# Side-chain requirements of a minibinder against ribonuclease VapC

The target is ribonuclease VapC from Opitutaceae, a member of a family known for the toxins of bacterial toxin-antitoxin systems. The sequence used may be one domain of the protein.

Target sequence: MLFDSEFIIRLAGQGGKPWQRRALAFIDANLDAPLYTSRICWTEFAEGCDSPAEVAAALDMFTVLEIDERVAWHASRIGRLLKGRGLHIGDNDIWIAATALAHALPLVSNNAKHFTRVPGLELRAY

Starting minibinder, 88 residues: MSAFEAFLRRAERRREEFFEELEERGELDEEITELVRELMERNEDPAESIMTRFRESGGSLTREDIEDEADNFFYFILIKVKRRRRAR

Predicted complex (target, then binder):
Amino acid sequence: MLFDSEFIIRLAGQGGKPWQRRALAFIDANLDAPLYTSRICWTEFAEGCDSPAEVAAALDMFTVLEIDERVAWHASRIGRLLKGRGLHIGDNDIWIAATALAHALPLVSNNAKHFTRVPGLELRAY
Amino acid sequence: MSAFEAFLRRAERRREEFFEELEERGELDEEITELVRELMERNEDPAESIMTRFRESGGSLTREDIEDEADNFFYFILIKVKRRRRAR
């Protein structure tokens, strides 16, 4: 499963205690699943950190997926489709969705408004 | 200051309860004990986190806030322990 930035921020406790507990409960219900996030989500989380070591400690259960040519291809297809339909989801969200599609992973996110605009993306709420 | 000391003692008691709970579940062994100790030494101790929040709030944290913070920290450790065991 691929987790968005808001999930990671909430898991770290920065979104308040009730949201942290919900994030923890979601992981506890999915103990056998490998945990992924994107380098984009890493970057967004890092905005609130003072060092790369702090980021690494916070994300120690996650494998960070990089932006490579395959991810970039998916991002281009999403961008072309949305532009043709007059729809918008922020640039970072395009890259997060592209990472999930390139790796055939469900995306864990509560931002259904934006991510349901991406065809073929399996979205899971928490 | 006595409120602050009460807060630290409560965090330490929650830590002891966490180890007791692991032992009752049959999940406590030397490897898991070392993992939990290592995680606490990385400044992931709930007392240190709660102390920071107490200072930032101007000393306005309630007893329930203290309990909730400690509970989430130990739940996080429990999840890490469960995942490490499944990876074996």
């Amino acid at each position: 499963m691929l987790f968005d930035s808001e999930f990671i921020i909430r898991l770290a406790g920065q979104g308040g205690k009730p949201w942290q507990r919900r994030a923890l409960a979601f992981i506890d219900a999915n103990l056998d699943a490998p945990l992924y996030t994107s380098r984009i989500c890493w970057t967004e989380f890092a905005e609130g950190c003072d060092s790369p070591a702090e980021v690494a400690a916070a994300l120690d259960m996650f494998t960070v997926l990089e932006i490579d040519e395959r991810v970039a291809w998916h991002a281009s297809r999403i961008g072309r489709l949305l532009k043709g339909r007059g729809l918008h989801i922020g640039d970072n969200d395009i890259w997060i969705a592209a990472t999930a599609l390139a790796h055939a992973l469900p995306l864990v996110s509560n931002n259904a408004k934006h991510f349901t605009r991406v065809p073929g993306l399996e979205l899971r709420a928490y | 200051m006595s409120a602050f000391e009460a807060f630290l003692r409560r965090a330490e008691r929650r830590r002891e309860e966490f180890f007791e709970e692991l032992e009752e579940r049959g999940e406590l062994d030397e490897e898991i004990t070392e993992l939990v100790r290592e995680l606490m030494e990385r400044n992931e101790d709930p007392a240190e986190s709660i102390m920071t929040r107490f200072r930032e709030s101007g000393g306005s944290l309630t007893r329930e806030d203290i309990e909730d913070e400690a509970d989430n920290f130990f739940y996080f450790i429990l999840i890490k322990v469960k995942r490490r065991r499944r990876a074996r």

The target site centers on a helix that is basic at one end (Lys17, Arg21), hydrophobic in the middle (Leu24) and acidic at the other end (Asp28). Beside it lie a loop bearing Leu31 and Asp32 and another bearing Asp60 and Met61. The starting binder meets this surface with its third helix.

All structures here are modeled, so every effect on binding is a prediction rather than a measurement. Each mutant carries several replacements in the binder and is compared with the current lead, initially the starting design.

## The third helix along the site

The first mutant changes asparagine 72 to serine, phenylalanine 76 to tyrosine, lysine 80 to valine and arginine 86 to tyrosine. Asn72 hydrogen-bonds to target Lys17, Gln20 and Arg21, and Phe76 covers target Leu11, Leu24 and Met61. Lys80 and Arg86 form salt bridges with target Asp60 and Asp32, respectively. The mutant is a weaker predicted binder than the current lead. It has no reliable pose, perhaps because both salt bridges become impossible.

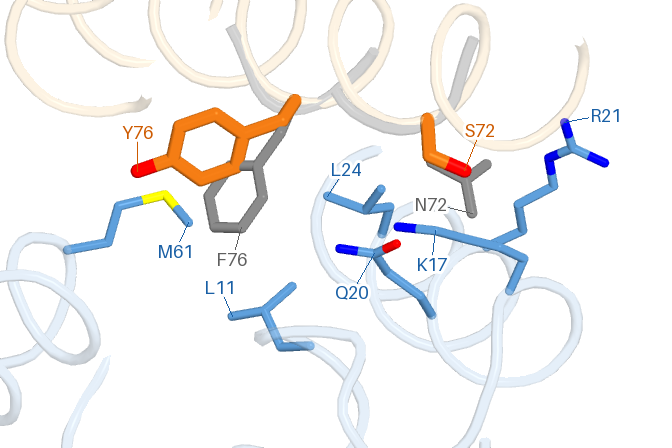
Asparagine 72 to serine and phenylalanine 76 to tyrosine, with old side chains gray, new ones orange and target residues, including Gln20, Leu24 and Met61, blue. Each close-up shows one of several predicted models, with close polar atoms joined by dashes; the text follows the consensus of the predictions, so the two can differ.

Another mutant changes aspartate 65 to histidine, aspartate 68 to glutamine, lysine 82 to arginine and arginine 83 to glutamine. Asp65 has no lasting partner, Asp68 touches target Lys17, Lys82 pairs with target Asp28, and Arg83 hydrogen-bonds to the target backbone at Leu31 and Ala33. Following these replacements, predicted binding is reduced. The placement is uncertain; glutamine may be too short to reach the loop as arginine does.

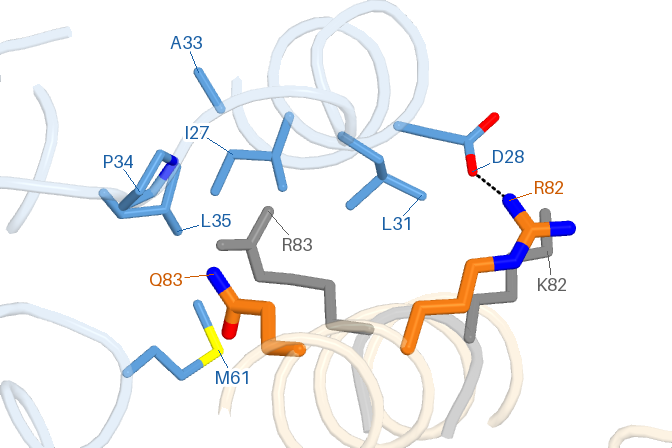
Arginine 83 to glutamine and lysine 82 to arginine, near target Asp28, Leu31 and Ala33.

Next come arginine 53 to leucine, isoleucine 79 to alanine, lysine 80 to leucine and arginine 86 to tyrosine. Arg53, in the second helix, has no steady partner, Ile79 rests on target Leu24 and Asp28, and Lys80 and Arg86 hold their salt bridges. Predicted binding goes down. No dependable pose emerges, plausibly because hydrophobic packing and charge pairing are removed together.

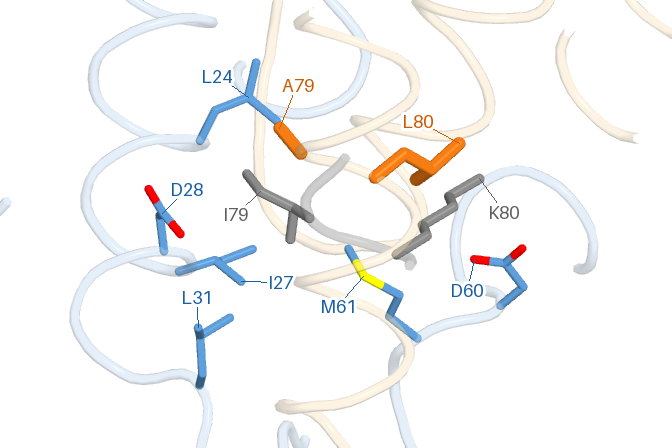
Isoleucine 79 to alanine and lysine 80 to leucine, overlaid on the earlier pose near target Leu24, Asp28 and Asp60.

Aspartate 71 to isoleucine is combined with lysine 80 to glutamate, arginine 83 to glutamate and arginine 86 to methionine. Asp71 grazes target Arg21, while the basic residues engage target Asp60 and the Leu31 loop. Predicted affinity is compromised. The model finds no convincing pose, and the new glutamates would probably be repelled by this acidic region.

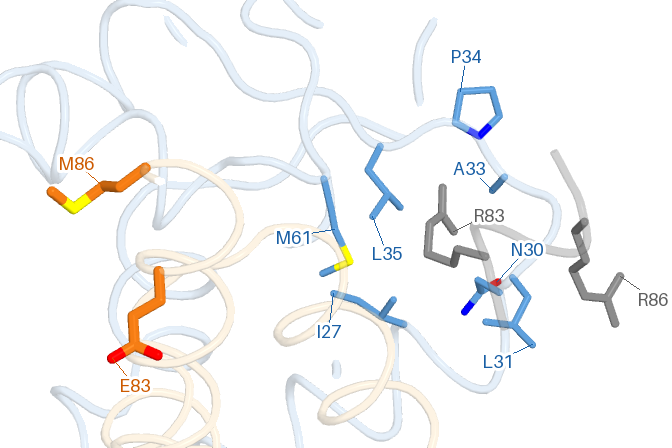
Arginine 83 to glutamate and arginine 86 to methionine, overlaid on the earlier pose near target Leu31, Ala33 and Leu35.

A further mutant carries aspartate 45 to proline, glutamate 69 to tyrosine, asparagine 72 to leucine and valine 81 to alanine. Asp45 and Val81 lack steady partners, Glu69 brushes target Lys17, and Asn72 makes the hydrogen bonds described above. Modeled engagement improves, and all four replacements enter the current lead. Tyr69 now lies against target Lys17, Leu72 against Lys17, Gln20 and Arg21, and binder Asp68 gains a salt bridge to Lys17; Pro45 and Ala81 make no steady contact. Long polar side chains have hydrocarbon stems, and covering these may outweigh the lost hydrogen bonds, although no replacement is tested alone.

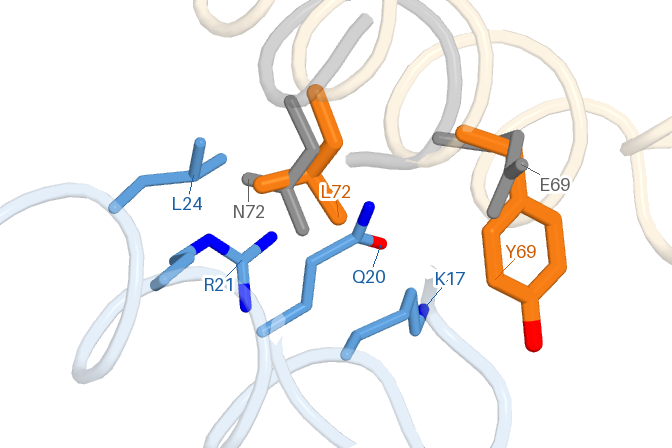
Asparagine 72 to leucine and glutamate 69 to tyrosine, beside target Lys17, Gln20 and Arg21.

## Contacts flanking target Leu24

Tyrosine 75 to histidine is paired with lysine 80 to arginine. Tyr75 lies on target Leu24 and hydrogen-bonds to Asp28, while Lys80 pairs with target Asp60. This mutant is expected to bind more weakly than the current lead. The hydrogen bond and salt bridge both survive, but His75 no longer packs against Asp28. The smaller ring may fit less well, though contacts gained elsewhere leave the cause unclear.

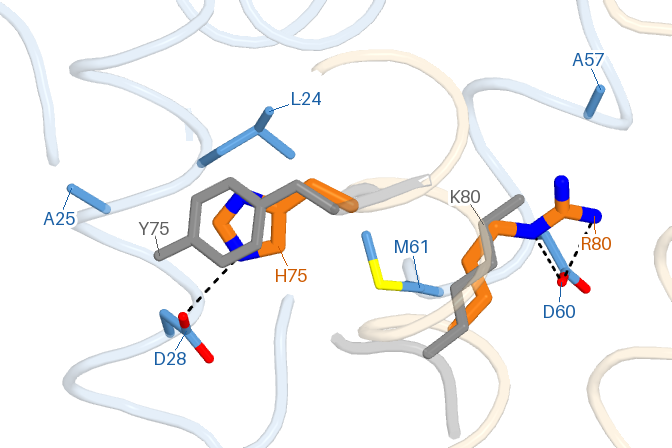
Lysine 80 to arginine and tyrosine 75 to histidine, near target Leu24, Asp28 and Asp60.

Lysine 82 to methionine and arginine 83 to asparagine alter the residues that bind target Asp28 and the backbone of Asn30, Leu31 and Ala33. After these changes, computed binding is greatly reduced. No pose is trustworthy. Methionine cannot form a salt bridge, and asparagine probably falls short of the loop.

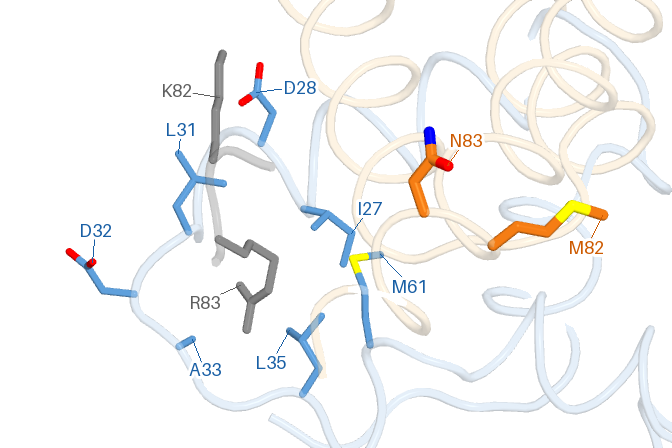
Arginine 83 to asparagine and lysine 82 to methionine, overlaid on the earlier pose near target Asp28, Leu31 and Ala33.

The next set is aspartate 68 to threonine, leucine 72 to isoleucine, phenylalanine 76 to tyrosine and arginine 86 to glutamine. Asp68 pairs with target Lys17 and Arg21, Leu72 lies along them, Phe76 covers target Leu24, and Arg86 pairs with target Asp32. Predicted binding drops sharply. The placement is unresolved, possibly because charge pairs are lost at both ends of the helix.

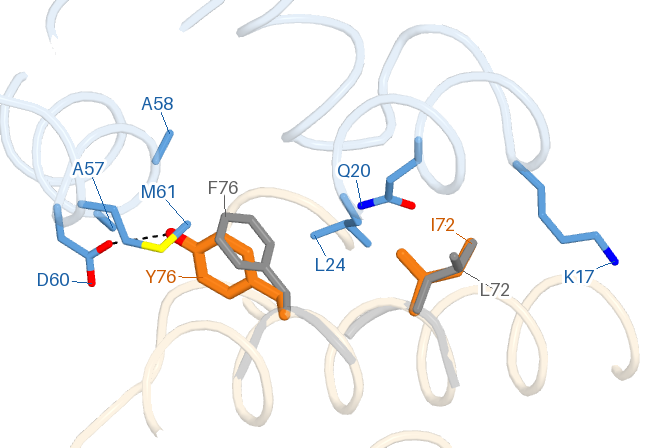
Phenylalanine 76 to tyrosine and leucine 72 to isoleucine, near target Gln20, Leu24 and Met61.

Glutamate 56 to lysine accompanies tyrosine 69 to methionine. Glu56 has no lasting partner, whereas Tyr69 rests on target Lys17. Expected affinity is severely compromised. Without a reliable pose the cause is open: the ring may be needed at Lys17, or the charge reversal may be unfavorable near that basic region.

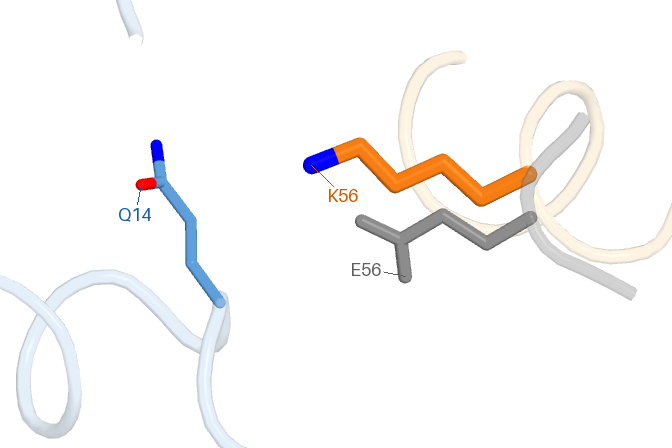
Glutamate 56 to lysine, overlaid on the earlier pose near target Gln14.

Phenylalanine 76 to proline and arginine 86 to glutamine alter the contacts with target Leu11, Leu24 and Met61 and with target Leu31 and Asp32. Modeled engagement is much reduced, and no credible pose results. A mid-helix proline probably distorts the backbone, and glutamine cannot keep the salt bridge.

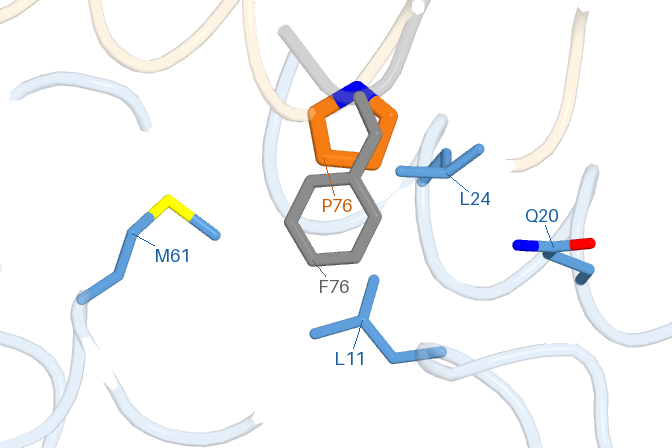
Phenylalanine 76 to proline, overlaid on the earlier pose near target Leu11, Leu24 and Met61.

## The second and third helices together

Proline 46 to isoleucine is made with phenylalanine 76 to methionine. Pro46, in the second helix, has no steady partner, and Phe76 covers target Leu11, Leu24 and Met61. The mutant is a far stronger predicted binder and becomes the current lead. Ile46 settles on target Ala12, Ala57 and Ala58, while Met76 retains only Leu24. Binder Pro45 now reaches target Ala53 and Glu54, and binder Ser49 hydrogen-bonds to Glu54. The gain probably comes from recruiting the second helix, with isoleucine suiting the shallow alanine patch, but flexible methionine may also help the helices settle.

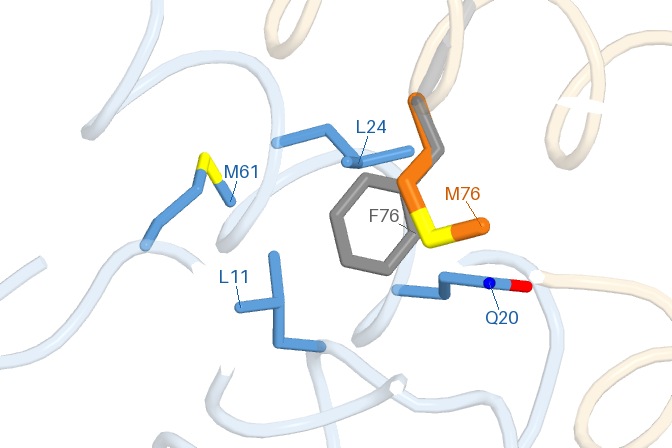
Phenylalanine 76 to methionine, near target Leu11, Leu24 and Met61.

Another mutant combines asparagine 43 to methionine, isoleucine 50 to serine, methionine 76 to leucine and lysine 80 to tyrosine. Asn43 skims target Ala57 and Asp60, Ile50 covers target Gly13, Met76 touches target Leu24, and Lys80 pairs with target Asp60. With these replacements, predicted binding is greatly reduced. Met43 reaches target Ala57 and Leu76 adds Leu11, but Ser50 hardly meets the target. Tyr80 hydrogen-bonds to the target's Ala58 backbone and leaves Asp60 to binder Arg42 and Arg84. The new contacts apparently do not offset the lost packing and original salt bridge.

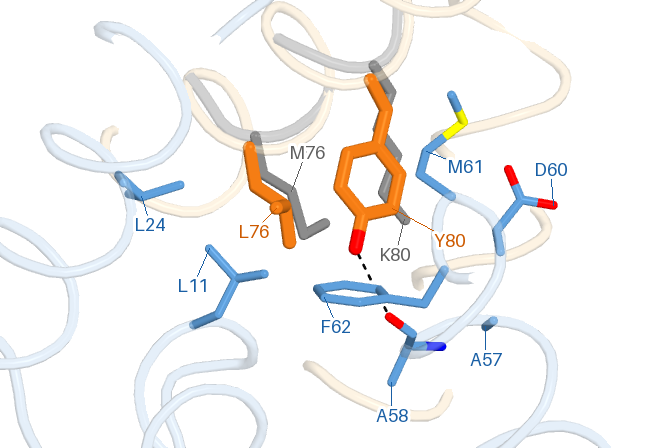
Lysine 80 to tyrosine and methionine 76 to leucine, near target Leu24, Ala58, Asp60 and Met61.

Arginine 42 to alanine is joined by tyrosine 75 to tryptophan. Arg42 only grazes target Ala57, while Tyr75 engages target Leu24 and Asp28. Computed binding goes down. Trp75 keeps the Asp28 hydrogen bond and reaches Ala25, but binder Ile50, Arg53 and Tyr69 lose contacts with target Gly13, Gly48 and Gly16, respectively. The larger ring may disturb how the binder sits.

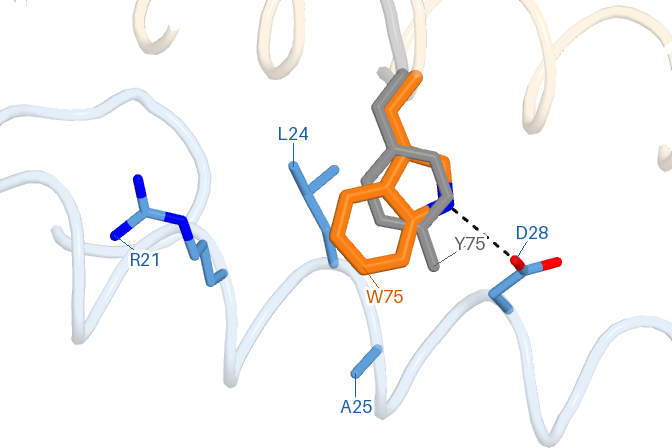
Tyrosine 75 to tryptophan, beside target Leu24, Ala25 and Asp28.

Next are asparagine 43 to phenylalanine, arginine 53 to glutamine, isoleucine 79 to leucine and arginine 84 to isoleucine. Asn43 and Arg84 brush target Asp60. Arg53 now binds target Gln14, Glu54 and the Gly48 backbone, and Ile79 covers target Leu24, Ile27 and Asp28. Predicted affinity is heavily compromised. The pose shifts: Phe43 meets target Asp60, Leu79 trades Leu24 for Met61, and binder Pro45 and Ile46 lose contacts. Gln53 keeps none of the arginine's partners, which may loosen the second helix.

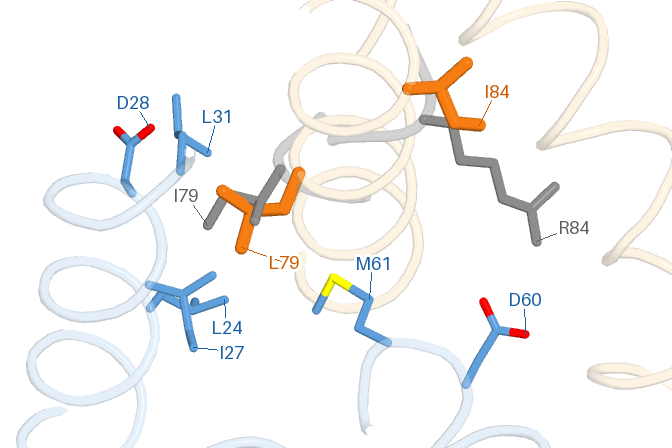
Isoleucine 79 to leucine and arginine 84 to isoleucine, near target Leu24, Ile27, Asp60 and Met61.

## The edges of the interface

Threonine 52 to arginine is tested with tyrosine 75 to tryptophan. Thr52 has no steady partner, and Tyr75 sits on target Leu24 and Asp28. Modeled engagement is reduced. Arg52 stays free and Trp75 again adds target Ala25, while binder Ser49 and Ile79 lose packing against target Glu54 and Ile27. Either replacement could be responsible.

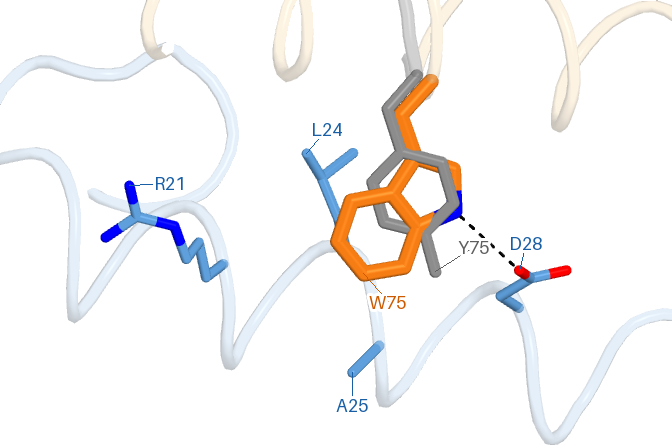
Tyrosine 75 to tryptophan, with target Arg21, Leu24, Ala25 and Asp28.

Threonine 52 to arginine is also paired with arginine 88 to glutamine, at the binder's terminus. Neither original residue steadily touches the target. The mutant is a weaker predicted binder than the current lead. The new side chains also stay free, yet binder Pro45 loses target Ala53 and Glu54, and Ile46 loses Ala57. Direct contacts do not explain this; an indirect effect on the second helix is possible.

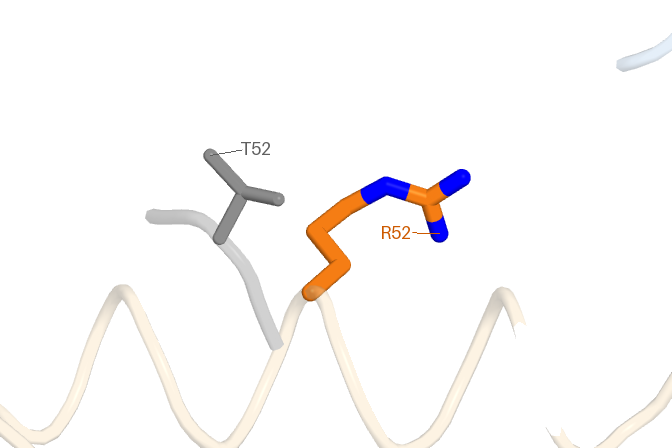
Threonine 52 to arginine, with no target residue near enough to draw.

Isoleucine 79 to tyrosine and arginine 86 to phenylalanine alter the packing on target Leu24, Ile27 and Asp28 and the salt bridge to Asp32. Following these replacements, expected binding is much reduced. No stable placement appears; tyrosine may crowd the target helix, and phenylalanine offers Asp32 no charge.

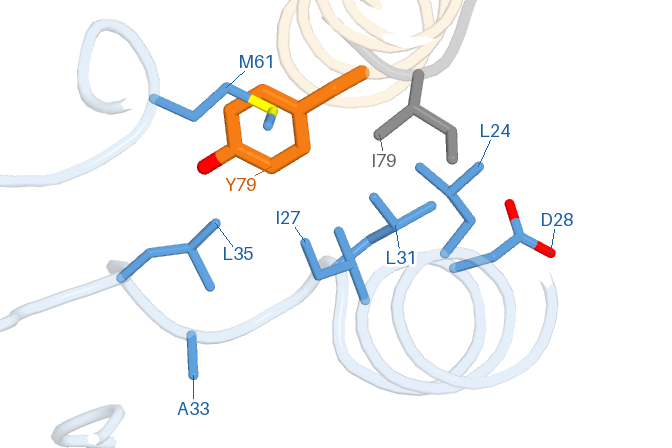
Isoleucine 79 to tyrosine, near target Leu24, Ile27 and Asp28.

Arginine 53 to glycine comes with tyrosine 69 to tryptophan. Arg53 binds target Gln14, Gly48 and Glu54, while Tyr69 lies on target Gly16 and Lys17 and hydrogen-bonds to the Lys17 backbone. Predicted binding falls steeply. Neither new residue holds the target, and binder Pro45, Ser49 and Ile50 also lose contacts. Glycine probably weakens the helix besides removing the salt bridge, and tryptophan may not fit where tyrosine does.

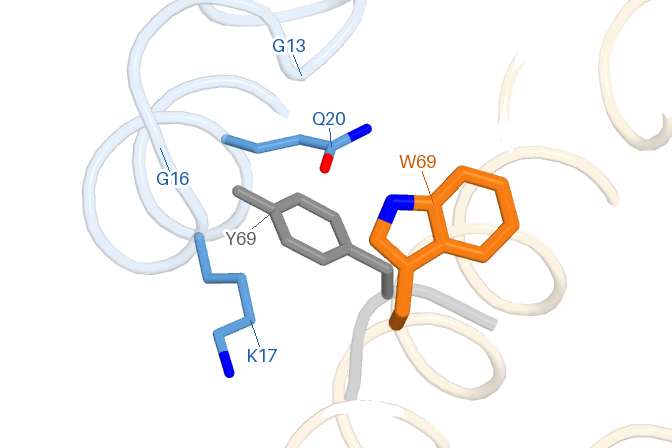
Tyrosine 69 to tryptophan, near target Gly16, Lys17 and Gln20.

Isoleucine 50 to leucine is combined with tyrosine 75 to tryptophan. Ile50 covers target Gly13, and Tyr75 engages target Leu24 and Asp28. Computed affinity is strongly compromised. Trp75 spreads onto target Arg21 and Ala25, but Leu50 loses Gly13, and binder Pro45 and Ile46 shed contacts. Isoleucine's particular shape may matter against this loop, although tryptophan could share the cost.

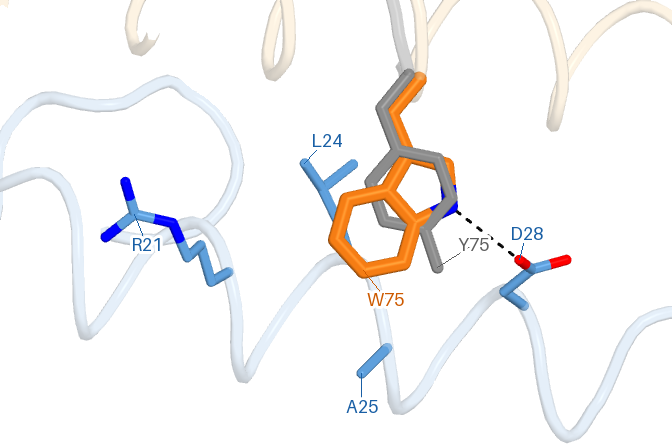
Tyrosine 75 to tryptophan, against target Arg21, Leu24, Ala25 and Asp28.

## What the target asks of a binder

The best design carries Pro45, Ile46, Tyr69, Leu72, Met76 and Ala81. It is predicted to bind far better than the starting design, with a confidently modeled interface.

Final sequence: MSAFEAFLRRAERRREEFFEELEERGELDEEITELVRELMERNEPIAESIMTRFRESGGSLTREDIEDYADLFFYMILIKAKRRRRAR

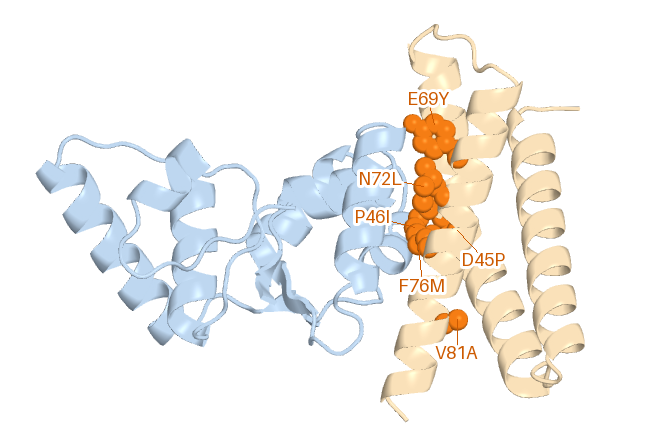
The whole final complex, with the target pale blue, the binder pale orange and side chains that differ from the start as orange spheres.

The predictions favor a binder that engages the target with two helices, though grouped replacements make each individual preference an inference. On the third helix, acidic Asp65 and Asp68 complement target Lys17, while Tyr69 and Leu72 pack against it. Binder Tyr75, Met76 and Ile79 give hydrophobic cover to target Leu24, with Tyr75 also hydrogen-bonding to Asp28. Long basic side chains suit the rest: binder Lys80 for target Asp60, Lys82 for Asp28, Arg86 for Asp32, and Arg83 for the loop backbone around Leu31.

On the second helix, the predictions favor Pro45 against target Ala53 and Glu54, branched hydrophobic Ile46 on the alanine patch, Ile50 against target Gly13, and Ser49 and Arg53 as polar partners for target Glu54.

They disfavor replacing binder Arg83 or Arg86, since every mutant that does so lacks a reliable pose. Also to be avoided are acidic side chains facing the target's aspartates, proline or glycine in mid-helix, and larger rings at binder positions 69, 75 and 79, where local contacts, even when gained, tend to come with losses elsewhere.